# Designing a minibinder for a MoaD/ThiS family protein

## The starting design and how it sits

The target is a MoaD/ThiS family protein from a Chloroflexota bacterium, and the binder is an 85-residue helical minibinder. All structures and binding effects described here are computed predictions, and none is a laboratory measurement.

Target sequence: MDISIQLDEPAWRMVGQKKISVRLDAESATLADVISELTKRFAALDAELRGHTGDFIPYSLFLNDEQVRWSEIARAPVHDGDRVRVILPIAGG

Starting design: SNVFEDFSFALYKLVKEAVKKGVFDPDKILEDFKKKYPKLFKEFIEKVKKIFGSLTEEEIIDLIKIMARIYKNVYLDYVEEVEKQ

This is the structural model for those sequences.
């Protein structure tokens, strides 16, 4: 299955591009599998996303038109052609 | 639970509902948020002040309105992408 990723400011700078395609070769997959594949490919993005947890403002994570909690990504199923967006909602500077 | 994540979830829900109705107004959305989630609103203000001690409540409210506009664009961008297919 193919998943489309969109990265906004500042996350896309850790990768060098705003749009990424992730291919998962599995019968079923979760949003956790998508994020894991993405962060394995881009270590700087992994560090950036980890830096916005706990007492910091976290990145907002979207699967299609629905927001998904970081604690629930392992329980969010994904399908071919799904769209994932990662955005820092107060990084408007 | 994470107050910032709880706030963002509630805000996006209200923004998405407003955009679906064709009426996006950050001031109205903020009023509705305060009525529906008064404790969460207060907790968010307090946590932001604790982390960014120089921000006034008025400045934090301006940030919330920026967040609402960003979430509007997230939803509208998705709808536009789907319509291209």
């Amino acid at each position: 299955m193919d998943i489309s990723i969109q990265l906004d400011e500042p996350a896309w700078r850790m990768v060098g591009q705003k749009k990424i395609s992730v291919r998962l070769d599995a019968e079923s997959a979760t949003l956790a599998d998508v994020i894991s594949e993405l962060t394995k490919r881009f270590a700087a993005l992994d560090a950036e996303l980890r830096g916005h947890t706990g007492d910091f403002i976290p990145y907002s994570l979207f699967l299609n038109d629905e927001q998904v909690r970081w604690s629930e990504i392992a329980r969010a199923p994904v399908h071919d052609g799904d769209r994932v967006r990662v955005i820092l909602p107060i990084a408007g500077g | 639970s994470n107050v910032f994540e709880d706030f963002s979830f509630a805000l996006y829900k209200l923004v998405k509902e407003a955009v679906k109705k064709g009426v996006f107004d950050p001031d109205k959305i903020l009023e509705d948020f305060k009525k529906k989630y008064p404790k969460l609103f207060k907790e968010f203000i307090e946590k932001v002040k604790k982390i960014f001690g120089s921000l006034t409540e008025e400045e934090i409210i301006d940030l919330i309105k920026i967040m609402a506009r960003i979430y509007k664009n997230v939803y509208l961008d998705y709808v536009e992408e789907v319509e291209k297919q």

The binder meets the target mainly through helices 1 and 4. On helix 1, F4 rests on target F56, I57 and P58, and F9 lies along target Q67, V68 and R69. Binder E5 and D6 form salt bridges with that arginine, S8 hydrogen-bonds to target Q67, and Y12 and K16 engage the backbone of target D65.

On helix 4, M67, I70, Y71 and V74 cover a largely nonpolar patch that includes target F62, I87, P89 and I90. Farther along, binder D77 pairs with target R85.

Each candidate makes one substitution in the best design so far, initially the starting design.

## Helix 1 at the acidic loop

Versus the starting design, K to R at position 16 is predicted to bind equally well. The lysine forms salt bridges with target D65 and E66 and hydrogen-bonds to the D65 backbone. Arginine keeps the hydrogen bond and the E66 bridge, suggesting that either positive side chain suits this acidic loop. The lysine stays.

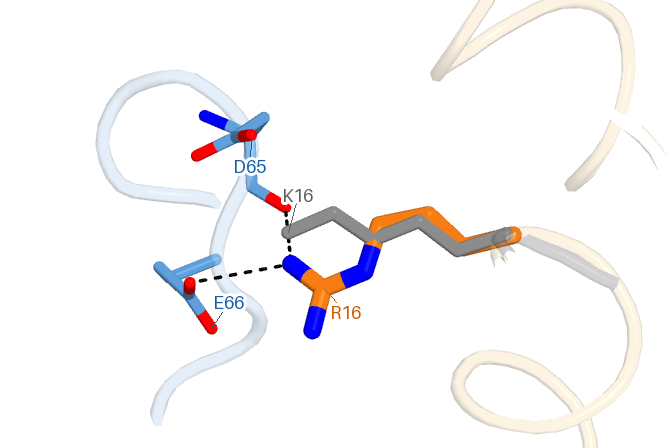
K to R at position 16 beside target D65 and E66, with the old side chain in gray, the new one in orange and target residues in blue. In every panel, a dashed line is a polar contact in that particular model; the text follows the consensus of the predictions, so the two can differ.

## The binder's middle segment and the end of helix 4

F to A at position 52 is probably indistinguishable in predicted binding from the best design so far. This loop phenylalanine only grazes target I57, and alanine makes no lasting contact. The ring appears to contribute little here, and the substitution is set aside.

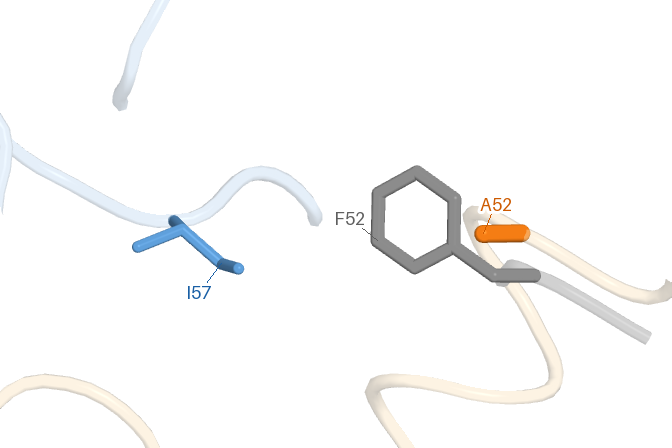
F to A at position 52, with target I57.

Introducing K to R at position 35 leaves predicted affinity about unchanged. Neither side chain holds a contact with the target from this site on helix 2, and the charge is the same. Binder V74 loses its packing on target I87 at no evident cost. The lysine remains.

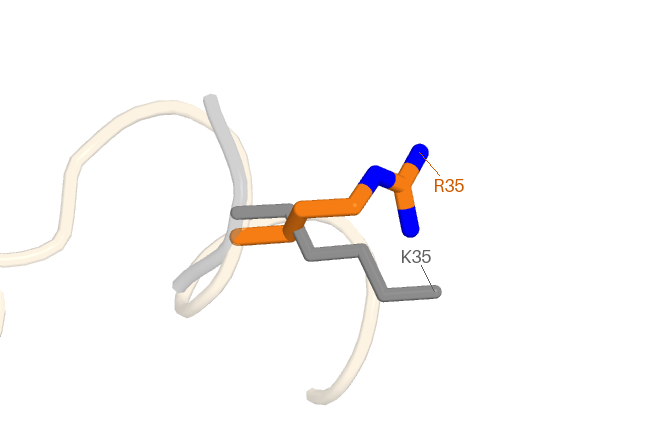
K to R at position 35, with no target residue near enough to be drawn.

The predicted outcome for Y to F at position 78 is a wash. Both rings lie against target N64, D65 and R83 from helix 4, so the tyrosine hydroxyl seems dispensable. The starting design is still the reference.

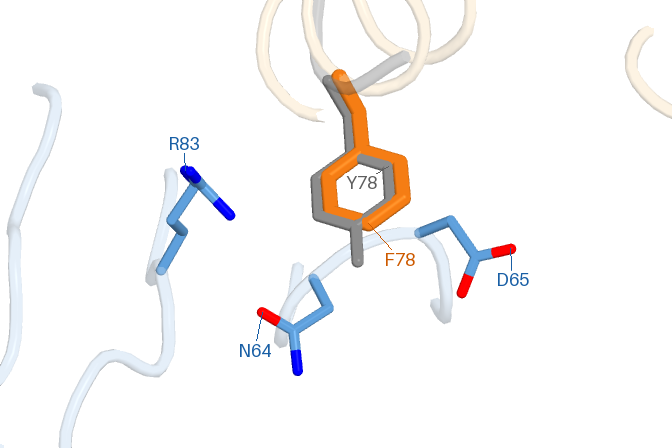
Y to F at position 78, with target N64, D65 and R83.

Against the best design so far, K to M at position 47 is expected to bind about as well. The helix 3 lysine merely brushes target D55, and methionine finds no stable partner, while binder F4 slips off target F56. Removing this charge appears to cost little, but the substitution is not taken up.

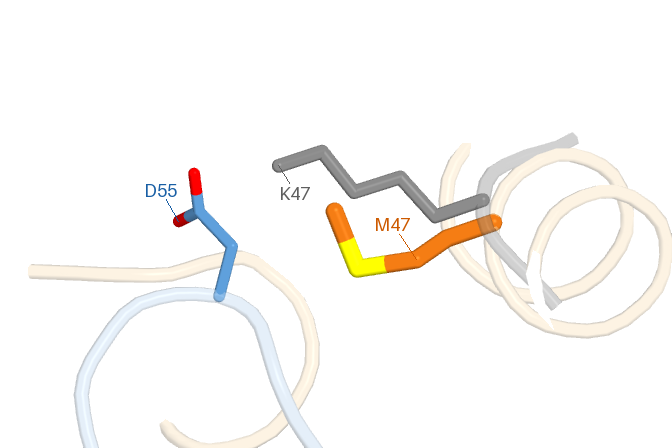
K to M at position 47, with target D55.

I to Y at position 51 probably makes no difference to computed binding. Isoleucine, also on helix 3, sits just within reach of target D55, whereas tyrosine packs against target F56. The contacts do not explain why this added packing brings no gain, and isoleucine stays.

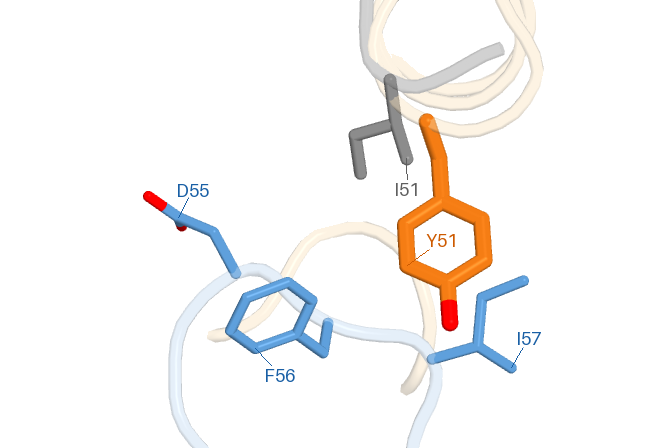
I to Y at position 51, with target D55, F56 and I57.

## Helix 1 along target residues 65 to 69

Introducing F to I at position 9 increases predicted affinity. Phenylalanine lies across target Q67, V68 and R69, while isoleucine touches only Q67 and R69. The smaller, branched side chain may fit more comfortably against these long polar residues, though the contacts alone do not establish why. This candidate becomes the best design so far, and I9 is carried forward.

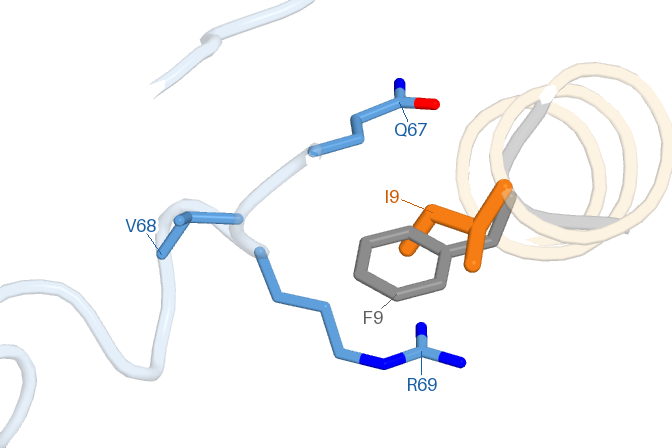
F to I at position 9, with target Q67, V68 and R69.

With I9 in place, the predicted result for K to R at position 16 is neither gain nor loss. Arginine preserves the salt bridges to target D65 and E66 and the backbone hydrogen bond, though not the lysine's packing on D65. Elsewhere, binder N2 gains a hydrogen bond to the backbone of target G54, and binder S8 loses its bond to target Q67. The two basic residues again look interchangeable, and lysine is kept.

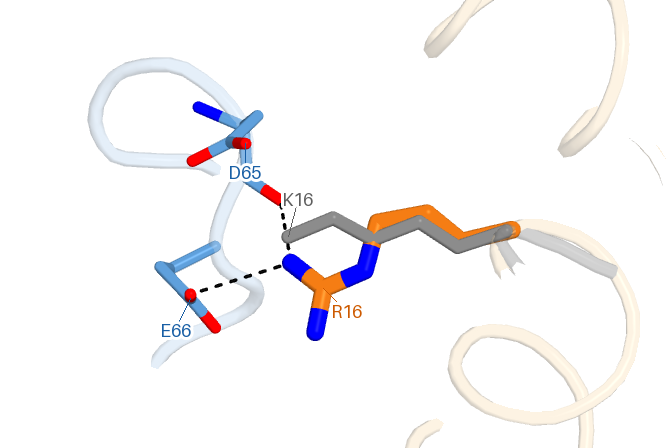
K to R at position 16 in the I9 design, with target D65 and E66.

## Helix 4 at the target's strand

Compared with the best design so far, D to E at position 77 is predicted to bind equally well. Both acids form a salt bridge with target R85, whose flexible side chain can presumably accommodate either length. Binder L63 picks up target I90, and the S8 hydrogen bond drops out. Aspartate is retained.

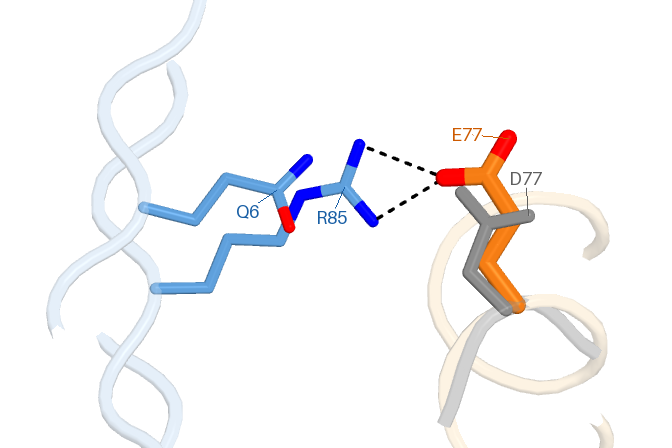
D to E at position 77, with target Q6 and R85.

## Around target I57 and P58

F to L at position 4 probably matches the best design so far in modelled binding. Leucine covers target I57 and P58 just as phenylalanine does, so this nonpolar spot does not seem to need a ring. Binder Y71 adds packing on target S60, while S8 lets go of target Q67. The substitution is not carried forward.

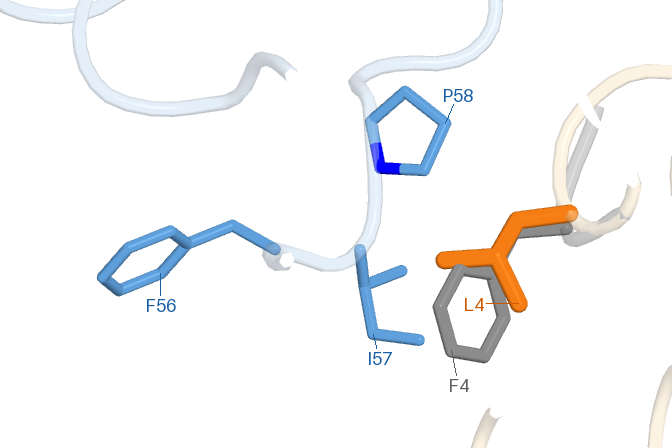
F to L at position 4, with target F56, I57 and P58.

Introducing F to M at position 4 has no clear effect on predicted affinity. Methionine also packs on target I57 and P58, with the same shifts at binder Y71 and S8 and a new contact from binder Y12 to target Q67. A sizeable hydrophobic side chain appears sufficient, and phenylalanine stays.

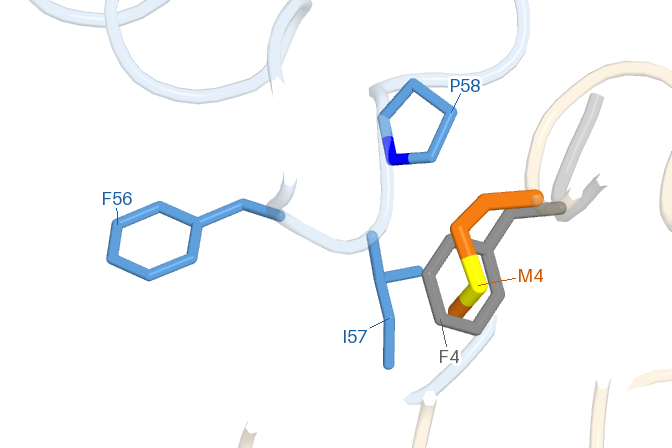
F to M at position 4, with target F56, I57 and P58.

For F to Y at position 52, the computed outcome is a draw. In the I9 design the phenylalanine packs on target I57, and tyrosine makes only a glancing contact. Together with the earlier alanine, this suggests a tolerant position at the rim. Nothing is carried forward.

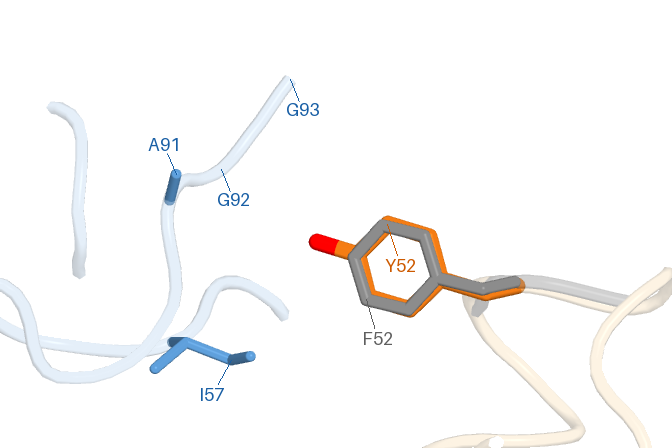
F to Y at position 52, with target I57, A91, G92 and G93.

## The acidic loop

Versus the best design so far, K to E at position 16 is predicted to bind worse. The salt bridges to target D65 and E66 and the backbone hydrogen bond all disappear, and a negative charge now sits close to D65. The binder's S8 hydrogen bond is lost too, but that also happens in neutral candidates. Since arginine is tolerated here, charge reversal is the likely cause, and lysine is kept.

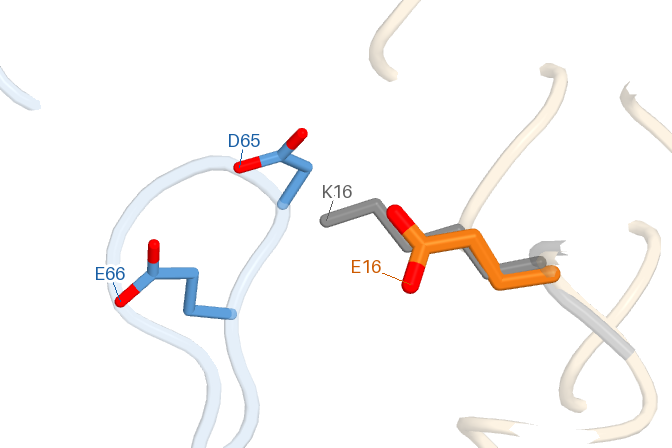
K to E at position 16, with target D65 and E66.

## Helix 3 facing target D55 and F56

I to V at position 51 is probably level with the best design so far in predicted binding. Both side chains only skim target D55, so trimming a methyl group removes little. New contacts from binder N2 to the target G54 backbone and from binder I70 to target I90 bring no evident benefit. Isoleucine remains.

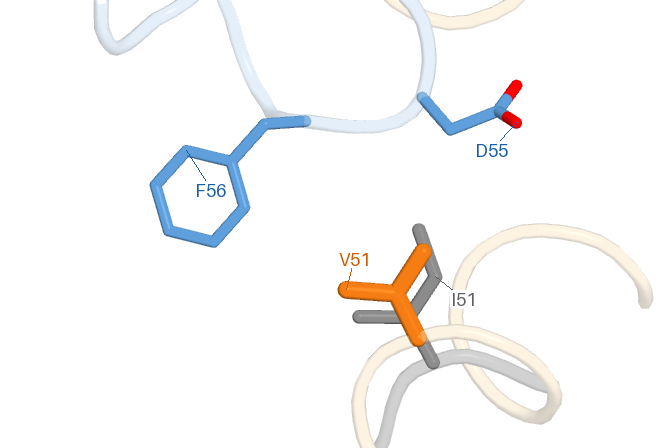
I to V at position 51, with target D55 and F56.

Introducing K to F at position 47 raises predicted affinity. Where lysine hardly reaches target D55, phenylalanine packs against target F56. Binder N2 also gains hydrogen bonds to the backbone of target G54 and F56, and binder F4 reaches target P89.

Methionine at position 47, tried before I9, misses F56 and gives no gain, so the benefit plausibly comes from the aromatic contact and the accompanying adjustments. Touching F56 is no guarantee, as tyrosine at position 51 shows. This candidate becomes the best design so far, carrying both I9 and F47.

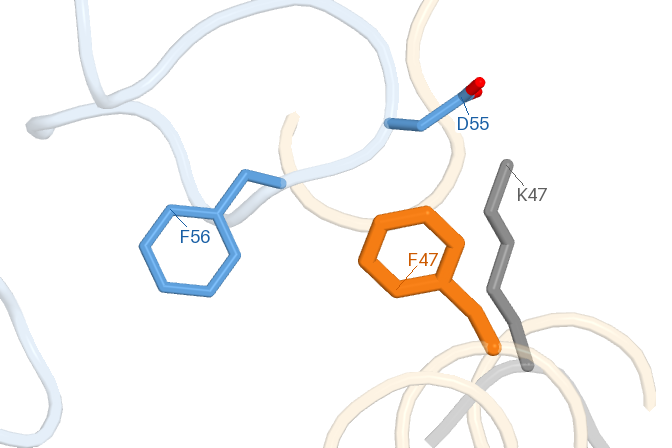
K to F at position 47, with target D55 and F56.

## Helix 1 near target S60 and Q67

The predicted outcome for S to L at position 8, relative to the best design so far, is a large loss. Serine now only lightly touches target S60 and Q67, and leucine adds just a marginal contact with target P89. Binder N2 loses its backbone hydrogen bonds to target G54 and F56 and its packing on P58. New contacts from binder F4 to target F56 and from binder Y71 to target Q67 do not compensate.

The bulkier side chain may shift the start of helix 1, although its own light contacts do not explain so large a drop. Serine is retained.

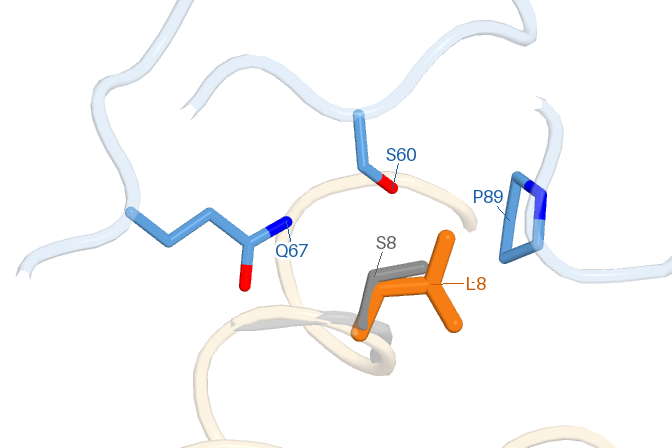
S to L at position 8, with target S60, Q67 and P89.

## The resulting design

The best design overall combines F to I at position 9 with K to F at position 47. It is predicted to bind far better than the starting design, and its interface is modelled with confidence.

Final design: SNVFEDFSIALYKLVKEAVKKGVFDPDKILEDFKKKYPKLFKEFIEFVKKIFGSLTEEEIIDLIKIMARIYKNVYLDYVEEVEKQ

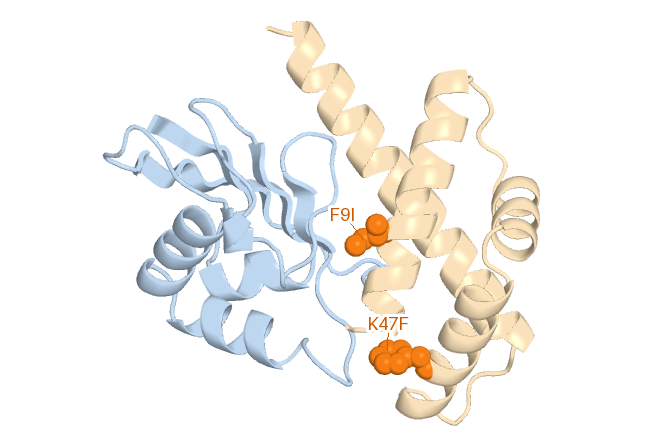
The whole final complex, with the target in pale blue, the binder in pale orange and the side chains that differ from the start as orange spheres.

## What this target wants from a binder

The predictions favor isoleucine over phenylalanine at binder position 9, against target Q67 and R69, and phenylalanine at position 47, against target F56. Position 16 calls for lysine or arginine facing target D65 and E66. Position 4 accepts phenylalanine, leucine or methionine over target I57 and P58, and position 8 does much better with serine than with leucine.

On helix 4, either acid at position 77 pairs with target R85, and either tyrosine or phenylalanine serves at 78. Positions 35, 51 and 52 are indifferent to the substitutions tried.

Other contacts in the modelled interface are untested by substitution. Binder L63, M67, I70, Y71 and V74 cover the patch around target F62, I87, P89 and I90, and binder Y12 and Y75 lie against target D65. Binder E5 and D6 pair with target R69, binder E81 pairs with target R83, and binder N2 hydrogen-bonds to the target backbone at G54 and F56.

The predictions argue against a negative charge at position 16 and against leucine, and probably other bulky side chains, at position 8. They also caution against judging a substitution by added contacts alone, since shape and charge at the particular site appear to matter more.